# A minibinder against a Nocardia DUF2218 protein

The target was a DUF2218 domain-containing protein from Nocardia, possibly a single domain of the full protein. Its binding site combined hydrophobic side chains from strands and helices with polar and charged residues on nearby helices and loops.

Target sequence: MPIIEARITTAEPDRYLRQFRKHATAMASPRAHTMRMHGTNPIARGEVRLRVDATDTRTTIHFDPWGSCTISADKDLLVVRITATDDLALQQIRDTITRDLDRFGRGALTADWREADDAGTTAGEAVR

Starting minibinder, 79 residues: SRVRRLLRRFRRLERELRRDGRVSESQYRRAQAALRELDELARAGDEEVSEEEEAELDYMEGYATLITMEYDAYLRAQQ

Backbone model:
Amino acid sequence: MPIIEARITTAEPDRYLRQFRKHATAMASPRAHTMRMHGTNPIARGEVRLRVDATDTRTTIHFDPWGSCTISADKDLLVVRITATDDLALQQIRDTITRDLDRFGRGALTADWREADDAGTTAGEAVR
Amino acid sequence: SRVRRLLRRFRRLERELRRDGRVSESQYRRAQAALRELDELARAGDEEVSEEEEAELDYMEGYATLITMEYDAYLRAQQ
């Protein structure tokens, strides 16, 4: 499963985490969870949904079944980590999150995405 | 307003998909276009958006993103 990470230095990591959490919670409203897409292919007859898990220092959005994005805040840093089932799903989640961060920061939250692995080690090559 | 028109576009897409049970190429492209307009509205920031409207736009952003991911997966499965 491909993994990418961005580390964003900001004076206000807690504020942006709270803003992102509010946004993510609205995206995953209970109304969304009751909607089912009824299709033959490629849209499965099961449910496609967003789920959100959050703590004071971390928010995860799950784009089931294709992947997830976790944003965490520590000191002056926002760490954004995306994992997905394949490179296309990874790109789609990355593009969505990049646009959200650009909106929240009005250009101050520029993500520099790097490949990473499950052990949390950044591979060092920028993907964008 | 642009916000109300965008919400109507999203709601129409949602109704069509629930009725049809599948995503067409036209619906896929309309979802992508709606997401782009949402980004433009957010960057412009000149329209007042109620708390309820903001929450609905956030919901539709998530829904539209999932639709495009599903359709892309379908295209790959045909290859």

The binder met this site mainly through its third helix, which ran from the target's His23 and Ala26, across Phe63 and Trp66, to Gln92 and Asp86. The second helix lay against the target's Arg99 and Arg103.

Binding was never measured, and all structures and outcomes described here are computational predictions. Each trial made one mutation in the binder and was compared with the parent sequence, meaning the best design up to that point.

## Helix 3 along the target's strands and Asp86

In trial 1, Met69→Lys was predicted to be very harmful. The methionine had rested among the target's Phe63, Trp66, Ala89, Gln92 and Ile93, and with lysine the binder could not be placed reliably. Lysine is similarly long and flexible, so the likely problem was burying its charge in a mostly nonpolar pocket.

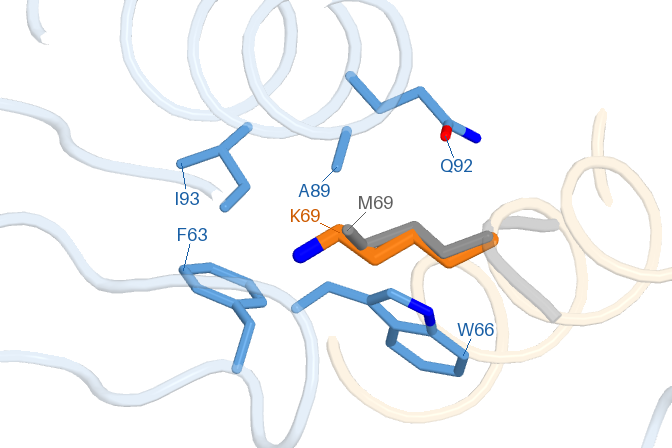
Met69→Lys laid onto the parent pose, with the old side chain gray, the new one orange, and target residues Phe63, Trp66, Ala89, Gln92 and Ile93 blue. The close-ups each come from a single predicted structure, whose polar contacts are dashed; a bond that most other predictions lack is treated as absent in the text.

Trial 2 made Leu66→Asp, and predicted affinity fell sharply. One helical turn from binder Met69, the leucine had covered the target's Val48, Arg49, Leu50, Phe63 and Trp66. The variant gave no trustworthy complex. A short, charged aspartate would probably lose its surrounding water here without replacing the leucine's packing.

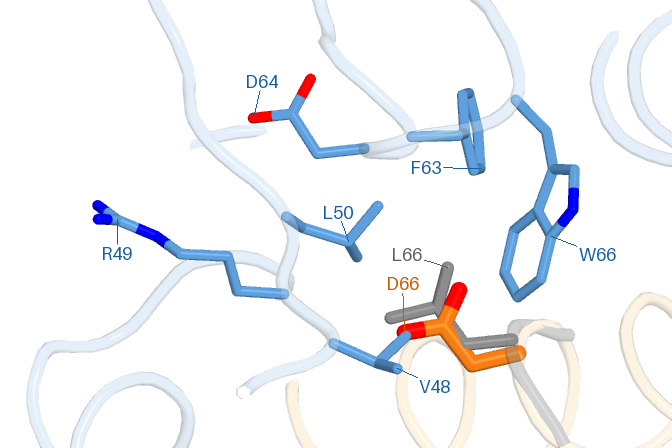
Leu66→Asp laid onto the parent pose, near target residues Val48, Arg49, Leu50, Phe63 and Trp66.

With Arg76→Met, trial 3 was expected to give a much weaker binder. The arginine's salt bridge to target Asp86 gave way to methionine packing against target Leu88, and the binder shifted. Binder Glu70 gained a salt bridge to target Arg36, but binder Thr65, Leu66 and Met69 lost touch with target Phe63, Arg49 and Ala89, respectively. The original charge pair may have held the helix in register.

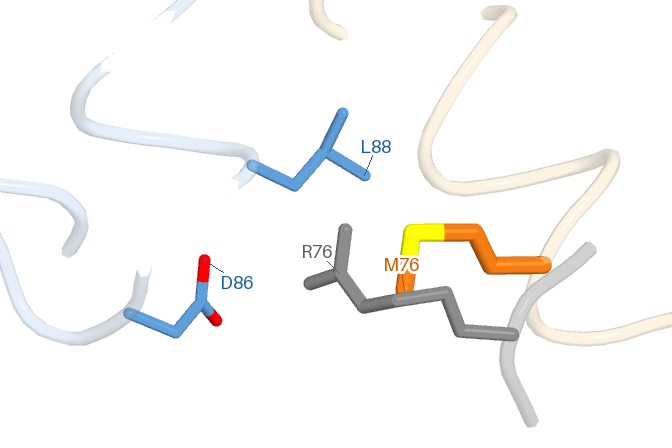
Arg76→Met beside the target's Asp86 and Leu88.

## Helices 2 and 3 at the edges of the site

In trial 4, Thr68→Leu was predicted to be helpful. This helix 3 position exchanged a backbone hydrogen bond with target Gln92 for packing against the same residue. Leucine's larger nonpolar surface plausibly suited the glutamine's methylene groups. Elsewhere, binder Glu14 and Glu56 gained salt bridges to target Arg31, and binder Arg76 added packing against target Asp86, so the benefit may not have been purely local. The mutation entered the parent sequence.

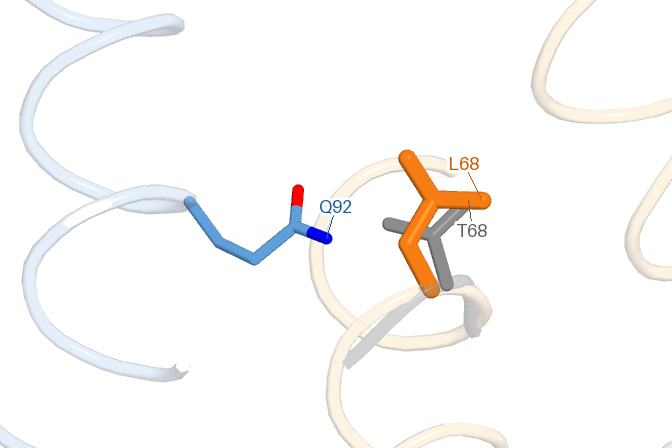
Thr68→Leu beside the target's Gln92.

Trial 5 tested Asp39→Gln on helix 2, and predicted affinity fell. Glutamine still leaned on target Arg99 and added a hydrogen bond to target Asp102, while binder Leu35 and Glu61 also made new contacts. However, binder Glu14, Leu68 and Glu70 lost their interactions with target Arg31, Gln92 and Trp66, respectively. Those losses, or the removal of a negative charge beside an arginine, may have outweighed the gains.

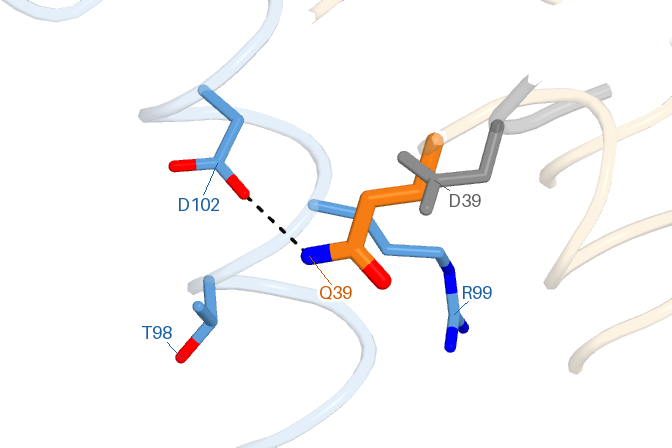
Asp39→Gln with the target's Thr98, Arg99 and Asp102.

Glu70→Ala, in trial 6, was expected to make a stronger binder. Both side chains lay against target Trp66 from helix 3, so the contacts alone did not explain the gain. One possibility is that alanine avoided the cost of holding a carboxylate against a hydrophobic surface. The parent sequence now carried Thr68→Leu/Glu70→Ala.

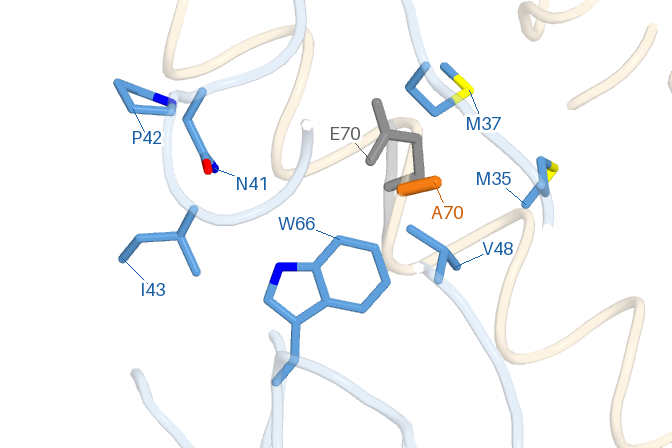
Glu70→Ala among target residues including Met35, Met37, Ile43, Val48 and Trp66.

## The binder loop and the contact face of helix 3

Trial 7, Arg22→Lys, left predicted affinity about the same. Either residue, in the loop after helix 1, only grazed the target's Met37 and His38. Neighboring binder Gly21 gained a backbone hydrogen bond to target His38 without evident benefit. Keeping the charge at such a peripheral position presumably changed little, and the mutation was not kept.

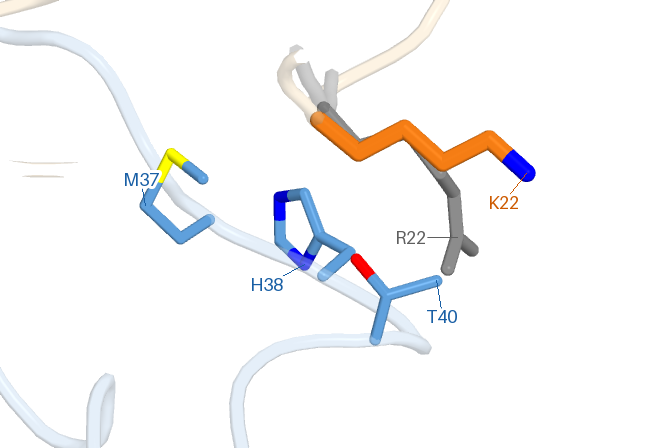
Arg22→Lys near the target's Met37, His38 and Thr40.

In trial 8, Met69→Arg caused a large drop in predicted affinity. Methionine had filled the pocket formed by target Phe63, Trp66, Ala89, Gln92 and Ile93, whereas arginine left the binding mode uncertain. Arginine can stack on aromatic rings, but its bulky charged end apparently suited this pocket no better than lysine's did.

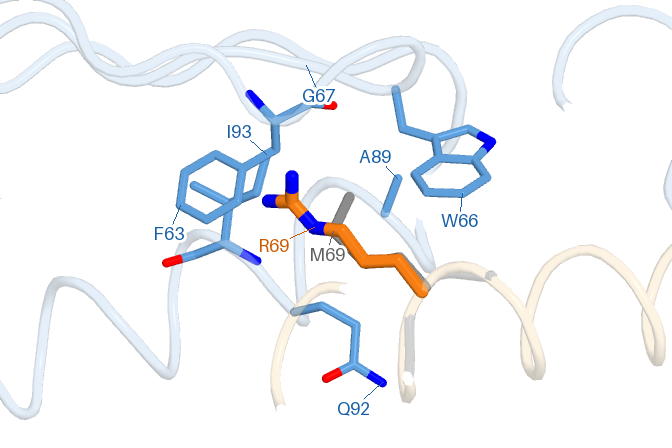
Met69→Arg laid onto the parent pose, among target residues Phe63, Trp66, Ala89, Gln92 and Ile93.

Asp58→Ala was predicted to be harmless in trial 9, though it brought no gain and was not retained. Alanine preserved the packing against target His23 and Ala26 but gave up the hydrogen bond to His23 and a salt bridge to target Arg103. Binder Asp72 gained contact with target Leu88. The lost polar interactions may have been worth little, as often happens where water competes for them.

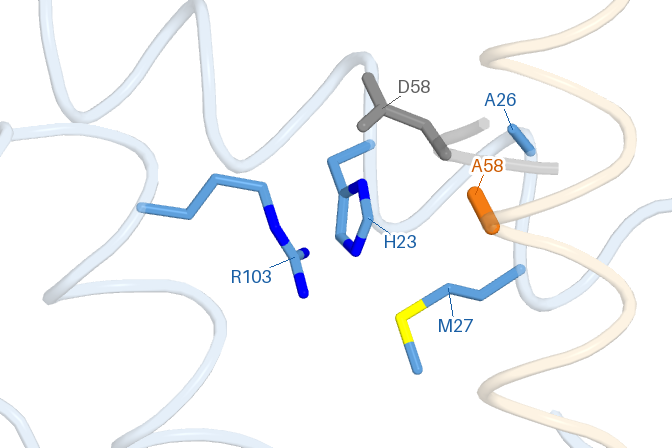
Asp58→Ala with the target's His23, Ala26, Met27 and Arg103.

Trial 10 introduced Leu66→Met, which was expected to yield a weaker binder. Methionine kept the leucine's contacts with target Val48, Arg49, Leu50 and Phe63 and also reached Trp66, while binder Gly21 gained a backbone hydrogen bond to target His38. Nothing in these contacts accounted for the decline. Perhaps the branched leucine fitted more snugly, or the more flexible methionine cost more to hold still.

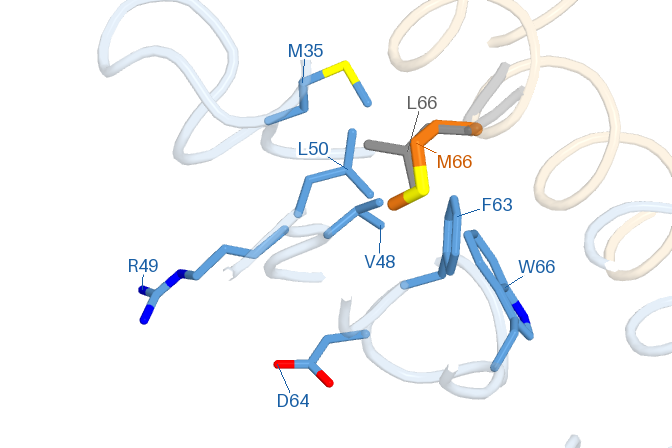
Leu66→Met among target residues including Val48, Arg49, Leu50, Phe63 and Trp66.

## The flanks at target Arg103 and Ile43

In trial 11, Ala42→Val on helix 2 was predicted to be harmful. Both residues sat against target Arg103, and binder Asp39 even gained a salt bridge to target Arg99, leaving no clear cause in the contacts. Valine is bulkier and, because it branches at the beta carbon, less favorable in a helix. Either property could have mattered.

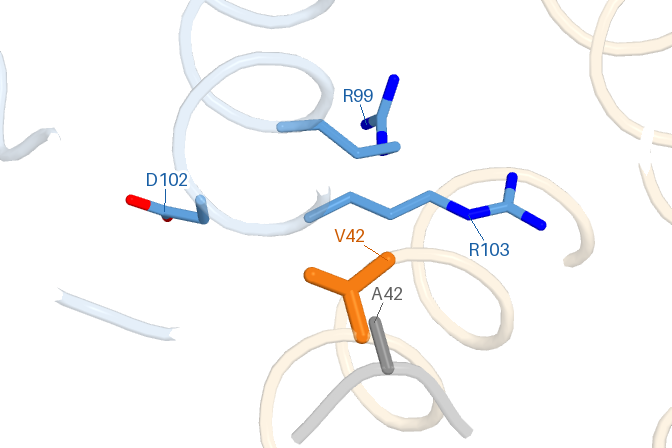
Ala42→Val beside the target's Arg99, Asp102 and Arg103.

With Ile67→Phe in trial 12, predicted affinity fell. The isoleucine on helix 3 had made no consistent contact with the target. Phenylalanine reached target Ile43, and binder Arg43 formed a salt bridge with target Asp102. These additions did not explain the result, although the large ring may have been awkward to accommodate among its neighbors.

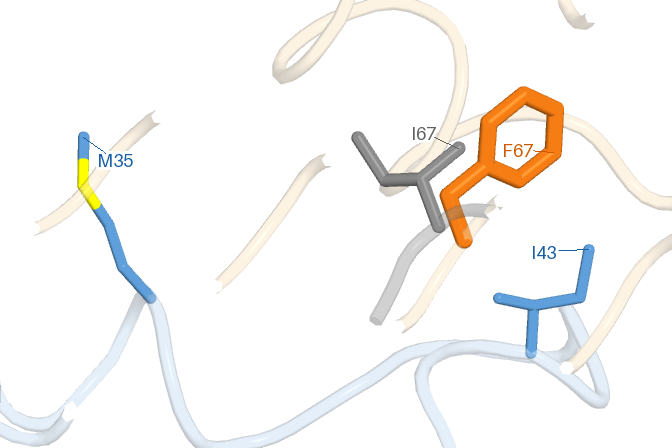
Ile67→Phe near the target's Met35 and Ile43.

## Helix 3 around target Phe63

Trial 13, Thr65→Val, was expected to produce a weaker binder. Threonine had touched target Phe63 and hydrogen-bonded to target Thr96. Valine, which has a methyl in place of the hydroxyl, touched both but could not form the bond. Binder Glu61, Leu66 and Leu68 also lost packing against target Thr96, Phe63 and Gln92, respectively. Since the two side chains are so alike in shape, the hydroxyl probably helped seat the helix.

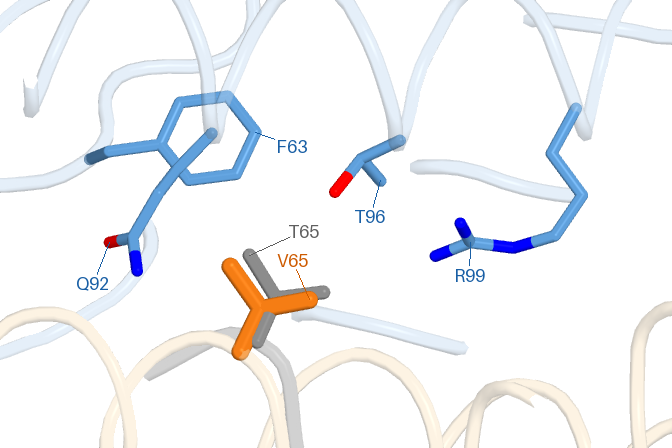
Thr65→Val with the target's Phe63, Gln92, Thr96 and Arg99.

Met69→Glu, in trial 14, was predicted to be severely harmful. No dependable arrangement emerged once methionine's packing against target Phe63, Trp66, Ala89, Gln92 and Ile93 was removed. Together with the lysine and arginine results, this suggested that the pocket disfavored charge of either sign.

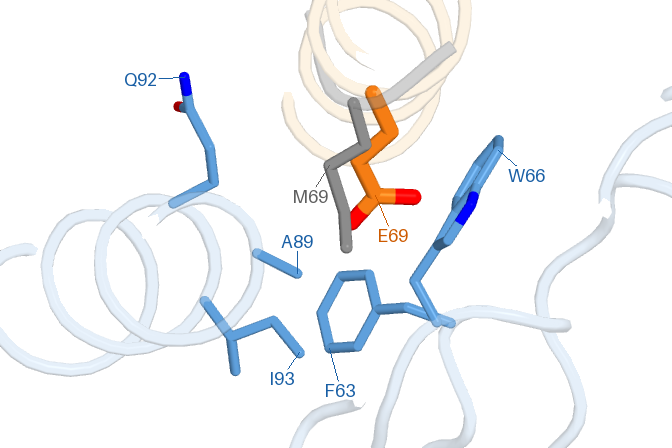
Met69→Glu laid onto the parent pose, among target residues Phe63, Trp66, Ala89, Gln92 and Ile93.

Trial 15 repeated Leu66→Asp in the updated parent sequence, and predicted affinity again fell steeply. Leucine had lain against target Val48, Arg49, Leu50 and Phe63, and the aspartate variant could not be positioned with confidence. The mutations at binder positions 68 and 70 apparently did not relieve the need for nonpolar packing here.

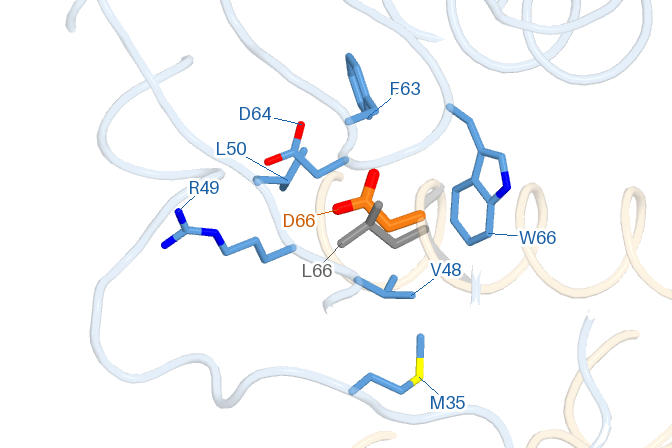
Leu66→Asp laid onto the parent pose, with target residues including Met35, Val48, Arg49, Leu50 and Phe63.

## The start of helix 3 near target Ala26 and Arg31

In trial 16, Ala55→Gly was predicted to be neutral, and the parent sequence stayed as it was. Alanine and glycine each only brushed target Ala26, so the methyl group probably contributed little to the interface.

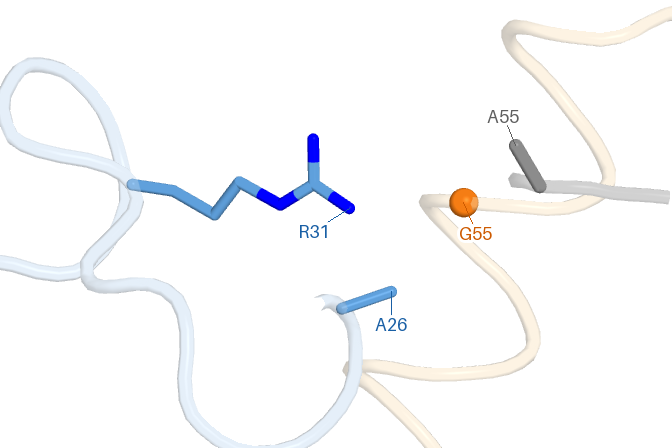
Ala55→Gly near the target's Ala26 and Arg31.

Glu56→Leu, in trial 17, made no appreciable difference to predicted affinity and was not adopted. In this parent sequence the glutamate had only marginal contact with target Arg31, whereas leucine packed against it. The binder also shifted, and its Asp58 lost the salt bridge to target Arg103. These changes may have offset one another, or each may have been minor.

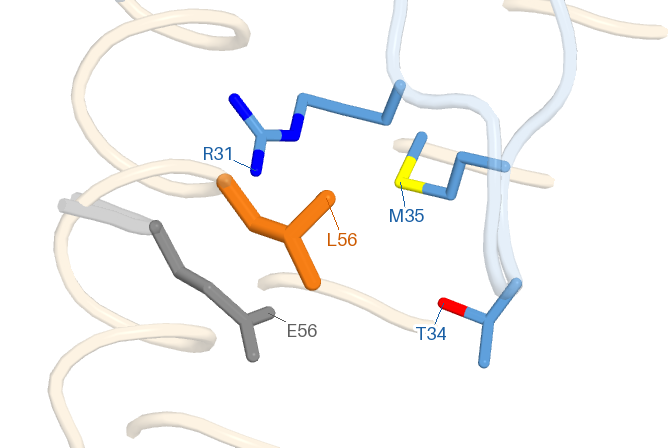
Glu56→Leu beside the target's Arg31, Thr34 and Met35.

## The whole interface

The best design was Thr68→Leu/Glu70→Ala. It was expected to be a much stronger binder than the starting design, and its interface was modelled with confidence.

Final sequence: SRVRRLLRRFRRLERELRRDGRVSESQYRRAQAALRELDELARAGDEEVSEEEEAELDYMEGYATLILMAYDAYLRAQQ

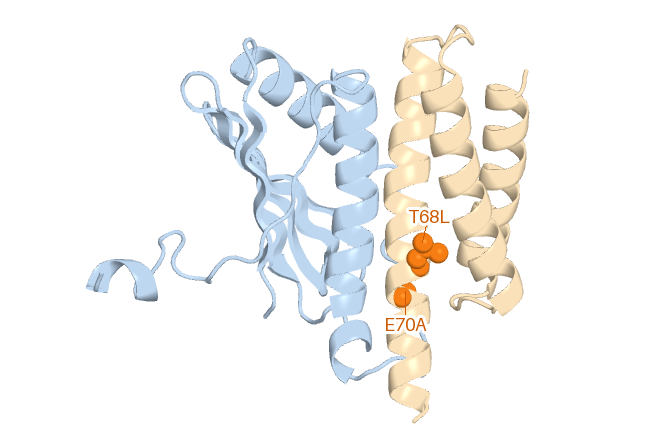
The final complex, with the target pale blue, the binder pale orange, and the side chains of Thr68→Leu/Glu70→Ala as orange spheres.

The predictions favored a binder whose third helix laid nonpolar side chains around the target's Phe63 and Trp66. Binder Met69 and Leu66 formed this core. Every charged replacement tried there was predicted to be very harmful, and even methionine did not match leucine at position 66. Beside the core, the predictions preferred leucine at binder position 68, against target Gln92, and a small, uncharged alanine at position 70, against target Trp66.

Polar residues appeared to align that helix: binder Thr65 through its hydrogen bond to target Thr96, and binder Arg76 through its salt bridge to target Asp86. On helix 2, the predictions favored aspartate at position 39 and alanine at position 42, facing the target's Arg99 and Arg103. Binder positions 22, 55, 56 and 58 each tolerated the one replacement tried.

By these predictions, the changes to avoid were charge in the hydrophobic core, nonpolar replacements for binder Thr65 or Arg76, and extra bulk at binder positions 42 and 67, even when the larger side chain came with new contacts.